User: A glutamate sits at the center of a glutamate-rich helix on my target, a bacterial HigA family addiction module antidote protein. How does this nanobody meet that surface?

Target: MTNITKNEFKPNYAVPPGETLEETLEAIGMSQQELAERIGQPLKTINELIQGKTAITADTALQLEKVIGVSAEFWLRLEQQYRETLARLYEQEHLVQILPK

Starting nanobody: QVQLVESGGGLVQPGGSLRLSCAASGSISIYIGSGWYRQAPGKQRELVAHIFSSGRTKYADSVKGRFTISRDNAKNTVYLQMNSLKPEDTAVYYCNERSISGGLGFGPPLEIYDSWGQGTQVTVSS

This is the structural model for those sequences.
Amino acid sequence: MTNITKNEFKPNYAVPPGETLEETLEAIGMSQQELAERIGQPLKTINELIQGKTAITADTALQLEKVIGVSAEFWLRLEQQYRETLARLYEQEHLVQILPK
Amino acid sequence: QVQLVESGGGLVQPGGSLRLSCAASGSISIYIGSGWYRQAPGKQRELVAHIFSSGRTKYADSVKGRFTISRDNAKNTVYLQMNSLKPEDTAVYYCNERSISGGLGFGPPLEIYDSWGQGTQVTVSS
């Protein structure tokens, strides 16, 4: 019973949102081109989301829910967690460089 | 719910090898990917290797060429073959599995779930 131990362990940095999107598309057999067509966005926009160059917006999250079925709330939560983790990692890196002993 | 059981950790000398296993059990879900993460004392958890449902893999730079992730789909088991182990590979290794399933057991909206094991200790020391 591994995940009920209450160790509250959460990864600080896991998979960026775009990697989760790419992973999901592969699992359901949908290409990036097909996704772009169905949500009415340019393929370049989908590529940028997957590469992590642009954030998942509320509009995009709703479109993903409609086309893929995974909730908009999930996509937005994933984006928020990713941004929070990046900020925390940056702060930790900065603190280490100025450490008093 | 998916339950993950890791095994294969232990103490090994530098240059040695270990094979970690992560067996998944649970009900029907759409498998989308698995990964191995590690955390050394006082350090952040980091991705070690990830395998997509397609079979594509990704590795941390520090383990490329030494570690191989693989999956046996029939057994729902993910492996991490660790060769040429170094003292800096010492950490607790956690497996992760991602899947799509319905909320109340069926019907939309779907969710992506992350499942985590409790970890297995790998120690590389002379």

Expert: That is the target's Glu23, flanked by Glu19, Glu22 and Glu26. The nanobody's CDR1 and CDR2 face this helix, while CDR3 also reaches the target's Gly69, Val70, Ser71 and Phe74. Numbering is sequential along each chain, rather than by an antibody scheme. However believable they seem, all the structures and binding effects here are computed, not measured.

User: In the nanobody's CDR3, Arg98 hydrogen-bonds to the target's Thr20. What does swapping arginine 98 to asparagine do?

Expert: Predicted affinity decreases sharply, and the variant has no reliable placement on the target. Asparagine is much shorter and uncharged, so it may be a poor substitute beside this acidic helix.

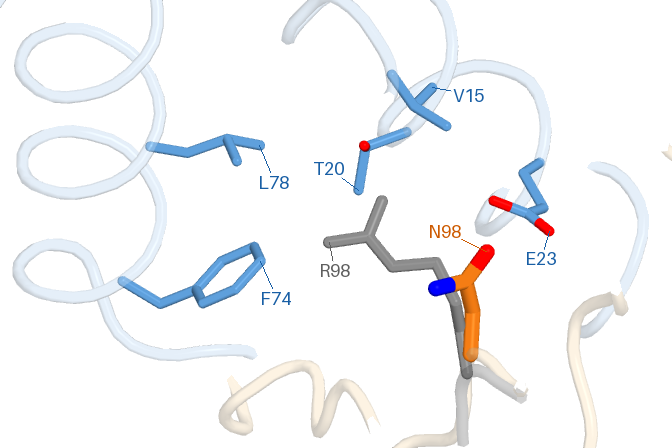
Arginine 98 to asparagine, overlaid on the earlier pose near the target's Thr20 and Glu23, with the old side chain gray, the new one orange and target residues blue. Each close-up shows one of several predicted models, with close polar atoms joined by dashes; some don't hold up in repeat predictions, and the text doesn't count them.

User: What about arginine 56 to leucine with lysine 58 to leucine? In CDR2, Arg56 forms salt bridges with the target's Glu22 and Glu26, and Lys58 with Glu19.

Expert: This is expected to be a far weaker binder, with no dependable pose. Leucine cannot pair with a carboxylate, so lost charge complementarity is the likely cause, though the two swaps cannot be judged separately.

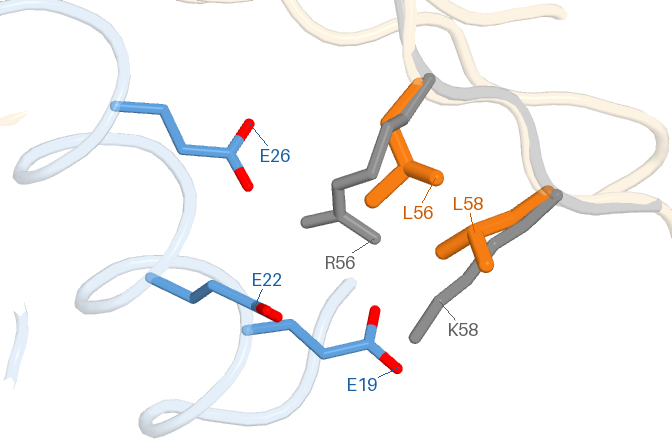
Arginine 56 to leucine and lysine 58 to leucine, overlaid on the earlier pose by the target's Glu19, Glu22 and Glu26.

User: Phe106 in CDR3 has no lasting contact with the target. How does phenylalanine 106 to glycine fare?

Expert: Predicted affinity is essentially unchanged, so the starting design stays. Gly106 makes no steady contact either, and the binder's Ile112 loses touch with the target's Thr24. The ring appears dispensable.

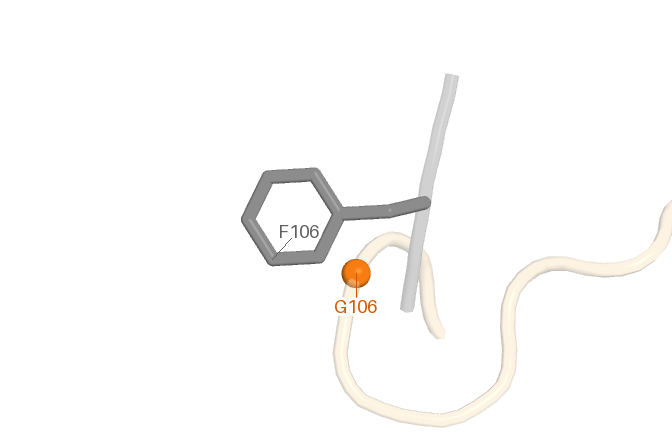
Phenylalanine 106 to glycine, with no target residue near enough to draw.

User: And arginine 98 to glutamine with isoleucine 100 to leucine? Arg98 bonds to the target's Thr20, and Ile100, also in CDR3, rests against Val70.

Expert: The pair brings a large predicted loss and leaves the pose uncertain. One swap removes a charge and the other reshapes a hydrophobic side chain; either or both could be responsible.

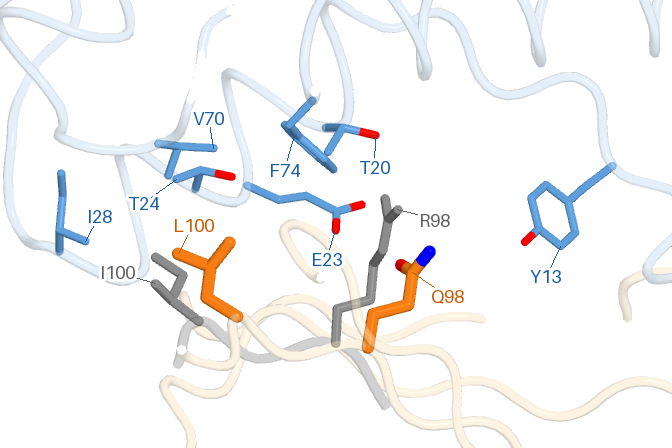
Arginine 98 to glutamine and isoleucine 100 to leucine, with target residues including Thr20, Glu23, Val70 and Phe74.

User: In CDR1, Ile32 lies against the target's Glu23 and Ala27. What happens with isoleucine 32 to glutamine?

Expert: The variant underperforms in silico, and no trustworthy pose emerges. Alanine's methyl and the carbon stem of glutamate offer a small nonpolar patch, which probably suits isoleucine better than an amide.

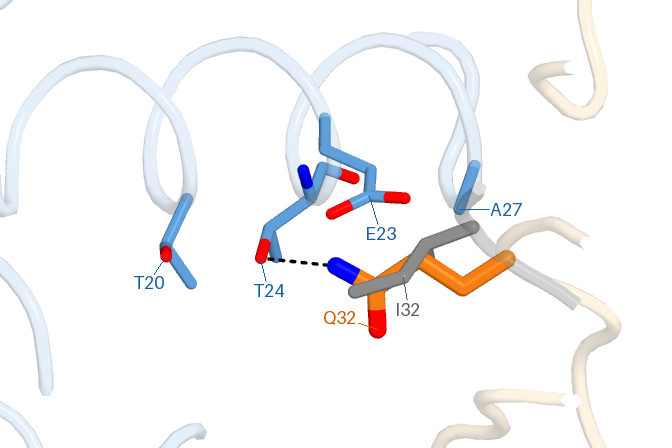
Isoleucine 32 to glutamine, near the target's Thr20, Glu23, Thr24 and Ala27.

User: Leu110 in CDR3 makes backbone hydrogen bonds with the target's Gly69 and Ser71, and packs against Gly69 and Val70. What about leucine 110 to alanine?

Expert: The modelled interface holds about level, and the swap is not kept. Ala110 gives up the packing but retains the backbone bonds, suggesting that the main chain does the important work here.

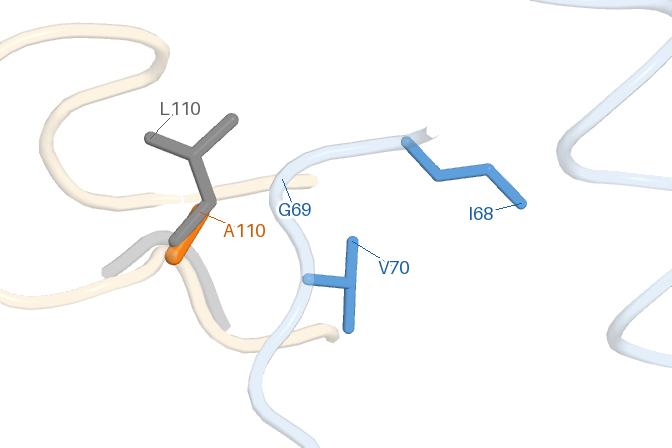
Leucine 110 to alanine, beside the target's Ile68, Gly69 and Val70.

User: Its neighbor Pro109 leans on the target's Ser71. How does proline 109 to glycine compare?

Expert: There is no clear predicted gain or loss, so the starting design remains. The pose shifts, Gly109 only grazes the target's Gly69 and Ser71, and the binder's Ile112 leaves Thr24. Proline's rigidity may help set the pose without being essential.

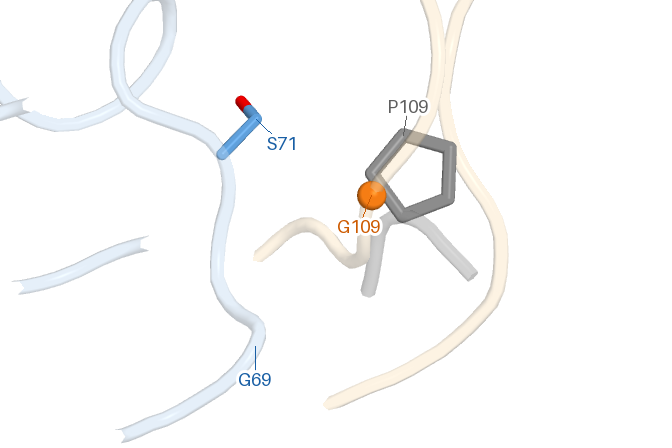
Proline 109 to glycine, by the target's Gly69 and Ser71.

User: What about phenylalanine 52 to threonine with serine 99 to threonine? Phe52 in CDR2 packs against the target's Glu23, while Ser99 in CDR3 has no steady contact.

Expert: The modelled interface improves, making this the best design so far, and both swaps carry forward. Thr52 still meets the target's Glu23 and adds a hydrogen bond to Glu26; Thr99 has no steady partner. The binder's His50 now packs against Glu23, while its Ile32 and Ile112 lose Ala27 and Thr24, respectively. A small hydroxyl side chain plausibly suits the crowded glutamates, but neither swap is isolated.

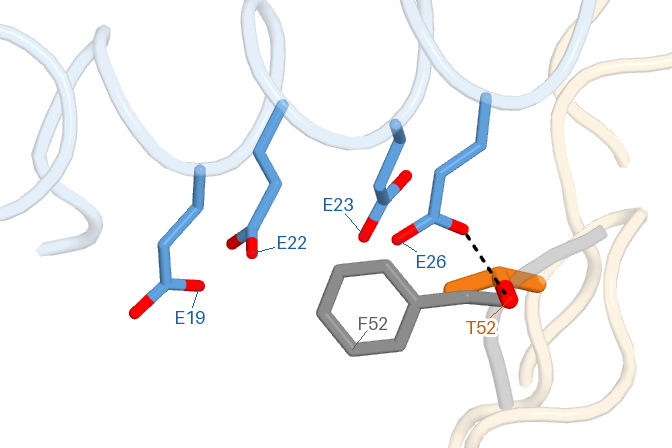
Phenylalanine 52 to threonine, among the target's Glu19, Glu22, Glu23 and Glu26.

User: Ser54 in CDR2 hydrogen-bonds to the target's Glu26, and Tyr113 in CDR3 has no consistent contact. What do serine 54 to histidine and tyrosine 113 to threonine do?

Expert: Predicted affinity stays about the same, and neither is adopted. His54 rests against Glu26 instead of bonding to it, and Thr113 gains no contact. Serine's hydrogen bond may be replaceable.

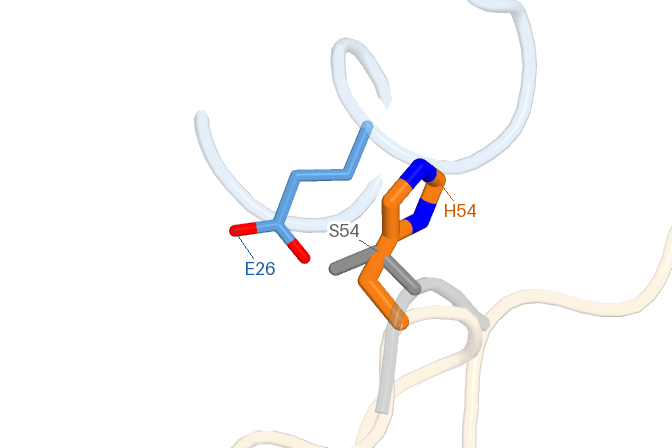
Serine 54 to histidine, next to the target's Glu26.

User: Ile30 in CDR1 only brushes the target's Ala27. What comes of isoleucine 30 to glycine?

Expert: It is expected to be a weaker binder than the best design so far. Gly30 has no steady contact, although the binder's Ile32 regains Ala27 and its Arg98 forms a salt bridge with the target's Glu23. The contacts hardly explain the loss; glycine may loosen CDR1.

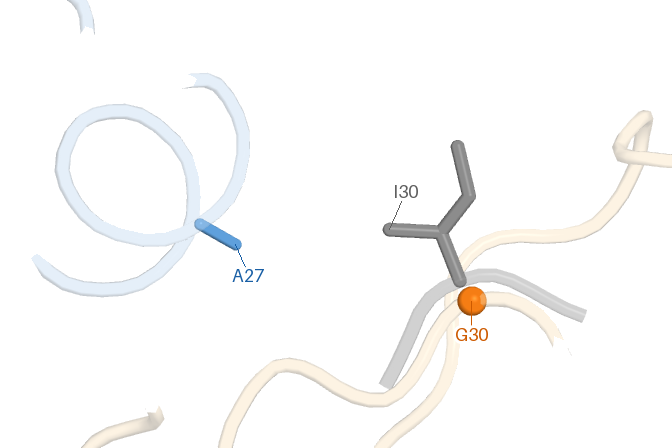
Isoleucine 30 to glycine, near the target's Ala27.

User: Gly33, in the same loop, makes no steady contact. And glycine 33 to alanine?

Expert: Predicted affinity increases, and this becomes the best design so far. Ala33 just reaches the target's Glu23, while the binder's Ile30 and Ile32 both now pack against Ala27. Alanine restricts the backbone, so it may steady CDR1 and help its neighbors settle onto the helix.

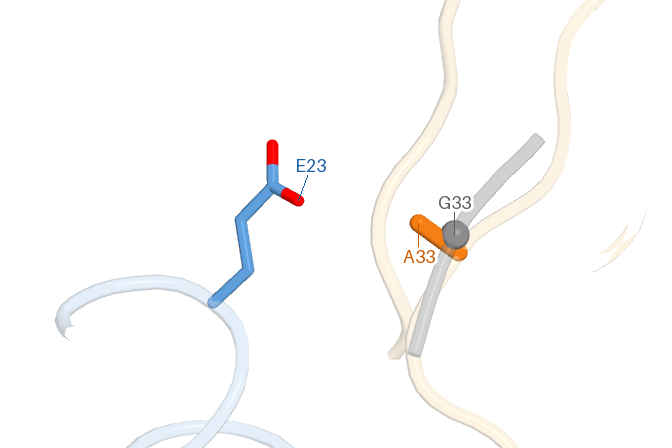
Glycine 33 to alanine, beside the target's Glu23.

User: Thr52 touches the target's Glu23 and hydrogen-bonds to Glu26. How does threonine 52 to tyrosine turn out?

Expert: The modelled interface deteriorates, so threonine stays. Tyr52 keeps the packing but not the bond to Glu26. The binder's His50 loses both its hydrogen bond and its packing with Glu23, which instead pairs with the binder's Arg98. A large ring seems to disturb this network, consistent with the earlier gain when phenylalanine left.

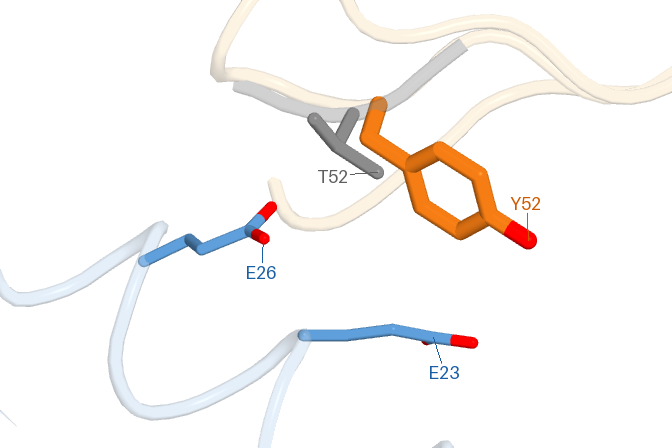
Threonine 52 to tyrosine, by the target's Glu23 and Glu26.

User: What about serine 54 to lysine with arginine 98 to glutamine? The old residues hydrogen-bond to the target's Glu26 and Thr20, respectively.

Expert: The variant performs about equally in silico and is not kept. Lys54 lies against Glu26 without a salt bridge, and Gln98 barely reaches the target's Glu23. Arg98 is therefore not always indispensable. The added lysine might offset the lost charge, or the swaps already adopted might make the interface more forgiving.

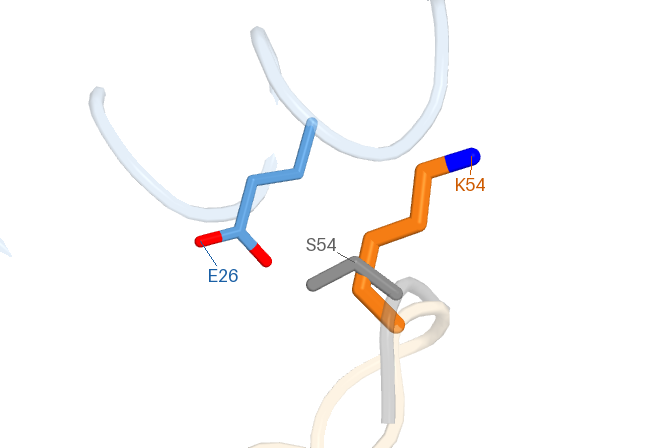
Serine 54 to lysine, alongside the target's Glu26.

User: And serine 54 to tyrosine, at that same hydrogen bond to the target's Glu26?

Expert: That gives a predicted loss. Tyr54 packs against Glu26, and the binder's Ser53 comes off the target's Ala27, though its Ile112 regains Thr24. Histidine and lysine also give up the bond without an overall penalty, so tyrosine's bulky ring is the likelier problem.

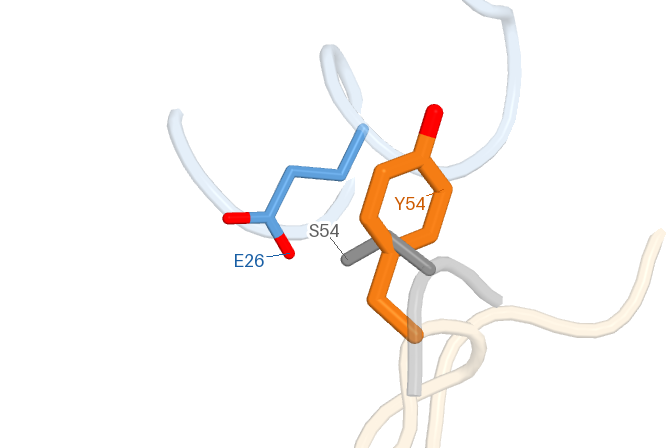
Serine 54 to tyrosine, with the target's Glu26.

User: Ile32 now packs against the target's Glu23 and Ala27 again. What does isoleucine 32 to asparagine do?

Expert: Predicted affinity decreases greatly. The nanobody takes a different pose, with Asn32 hydrogen-bonded to the target's Thr20. Together with the glutamine result, this suggests that nonpolar packing here helps hold the nanobody in position.

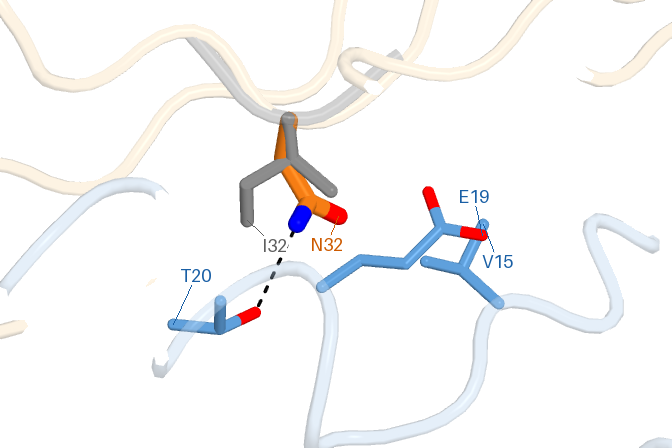
Isoleucine 32 to asparagine, with the old binder overlaid on the new pose near the target's Val15, Glu19 and Thr20.

User: His50 in CDR2 bonds to and packs against the target's Glu23, and Arg98 bonds to Thr20. What about histidine 50 to tyrosine with arginine 98 to tryptophan?

Expert: This variant underperforms badly in silico, with no settled pose. Two larger aromatics may crowd the helix and disrupt its polar contacts, but the blame cannot be divided between them.

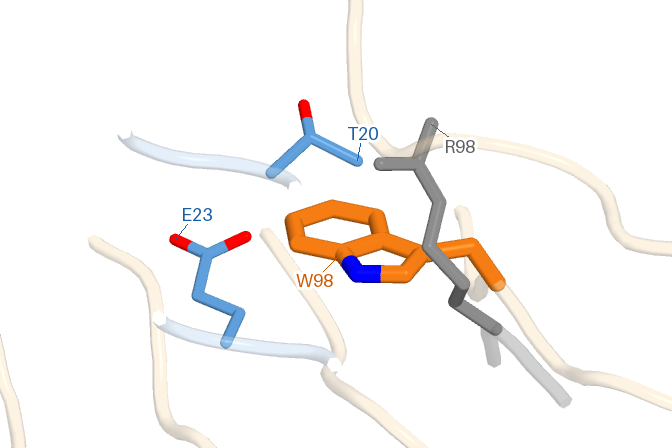
Arginine 98 to tryptophan, near the target's Thr20 and Glu23.

User: How about arginine 56 to glutamine with isoleucine 112 to aspartate? Here Arg56 forms a salt bridge with the target's Glu26, and Ile112 in CDR3 nestles against Val70 and Phe74.

Expert: The modelled interface deteriorates severely, and the nanobody cannot be placed with confidence. The pair removes a positive charge facing an acidic helix and puts a carboxylate into a hydrophobic patch. Either could plausibly do harm.

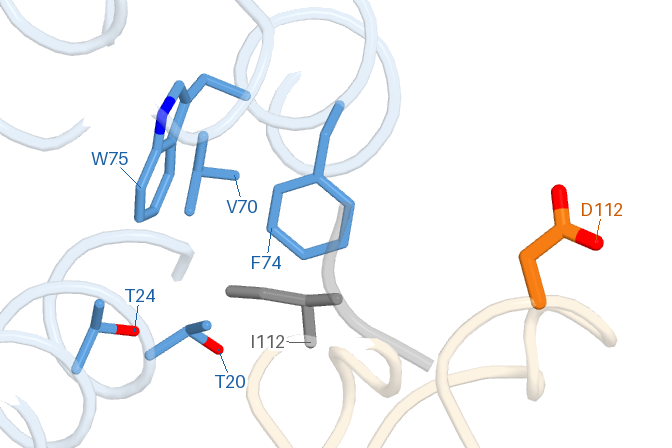
Isoleucine 112 to aspartate, overlaid on the earlier pose near the target's Thr24, Val70, Phe74 and Trp75.

User: Neither Ser101 nor Phe106 in CDR3 has a steady target contact. What do serine 101 to glycine and phenylalanine 106 to glycine do together?

Expert: The variant is expected to be a stronger binder and becomes the best design so far. Neither glycine contacts the target steadily, so the contacts offer no explanation; extra flexibility might relieve strain in CDR3. The swap at 106 alone was neutral, but in an earlier design, so Gly101 cannot take sole credit.

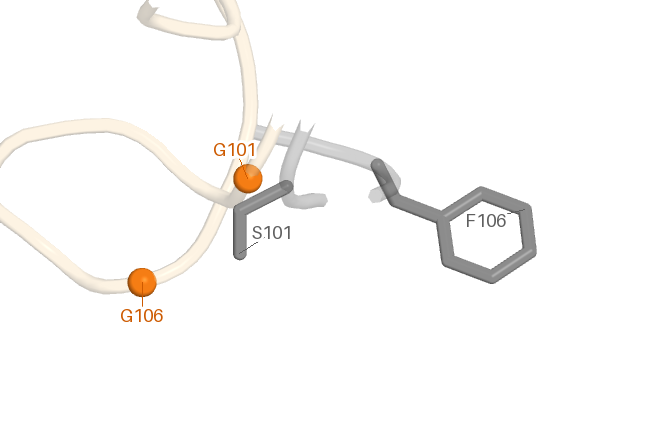
Serine 101 to glycine and phenylalanine 106 to glycine, with no target residue close enough to show.

User: Ser54 still hydrogen-bonds to the target's Glu26. What about serine 54 to glutamate?

Expert: Predicted affinity barely moves, and serine stays. Glu54 rests against Glu26, while the binder's Thr52 loses its bond to that residue and its Ser53 leaves Ala27. Like charges might be expected to repel, so this tolerance suggests that position 54 is fairly indifferent to charge.

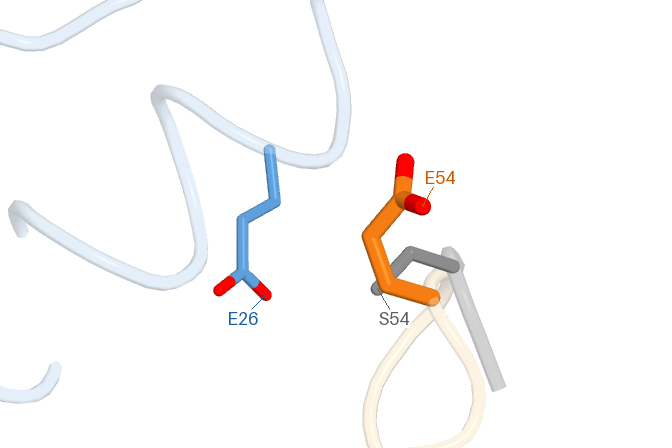
Serine 54 to glutamate, facing the target's Glu26.

User: Which design is best overall?

Expert: The one carrying glycine 33 to alanine, phenylalanine 52 to threonine, serine 99 to threonine, serine 101 to glycine and phenylalanine 106 to glycine. It far outperforms the starting design in silico, with a confidently predicted interface.

Final nanobody: QVQLVESGGGLVQPGGSLRLSCAASGSISIYIASGWYRQAPGKQRELVAHITSSGRTKYADSVKGRFTISRDNAKNTVYLQMNSLKPEDTAVYYCNERTIGGGLGGGPPLEIYDSWGQGTQVTVSS

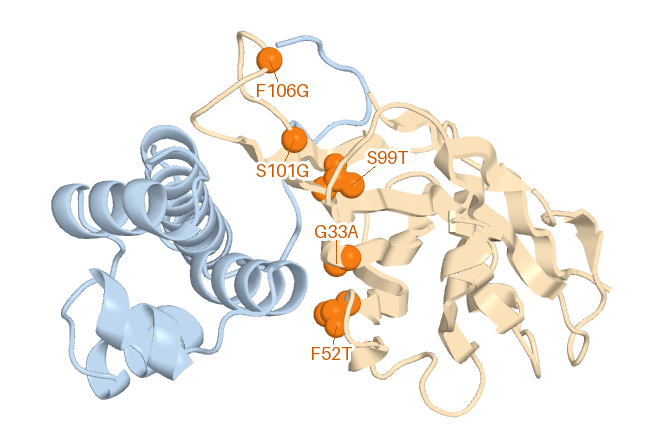
The whole final complex, with the target pale blue, the binder pale orange and side chains that differ from the start as orange spheres.

User: So what does this target want from a binder?

Expert: Along the acidic helix, the predictions favor positive charges at binder positions 56 and 58, reaching the target's Glu19, Glu22 and Glu26, with His50 and a small hydroxyl side chain at 52 around Glu23 and Glu26. Arginine is the safest choice at 98, by the target's Thr20. In CDR1, they favor isoleucines at 30 and 32 against the target's Ala27, supported by alanine at 33.

In CDR3, the favored design bonds the backbone of position 110 to the target's Gly69 and Ser71, pairs Glu111 with Arg77, and sets hydrophobic Ile112 against Val70 and Phe74. Glycines at 101 and 106 are favored together, while 109 and 110 tolerate smaller side chains and 54 accepts several polar ones.

The predictions argue against amides at 32, glycine at 30 and tyrosine at 52 or 54. On the evidence of paired swaps only, they also discourage stripping the CDR2 charges, placing larger aromatics at 50 and 98, or putting an acid at 112.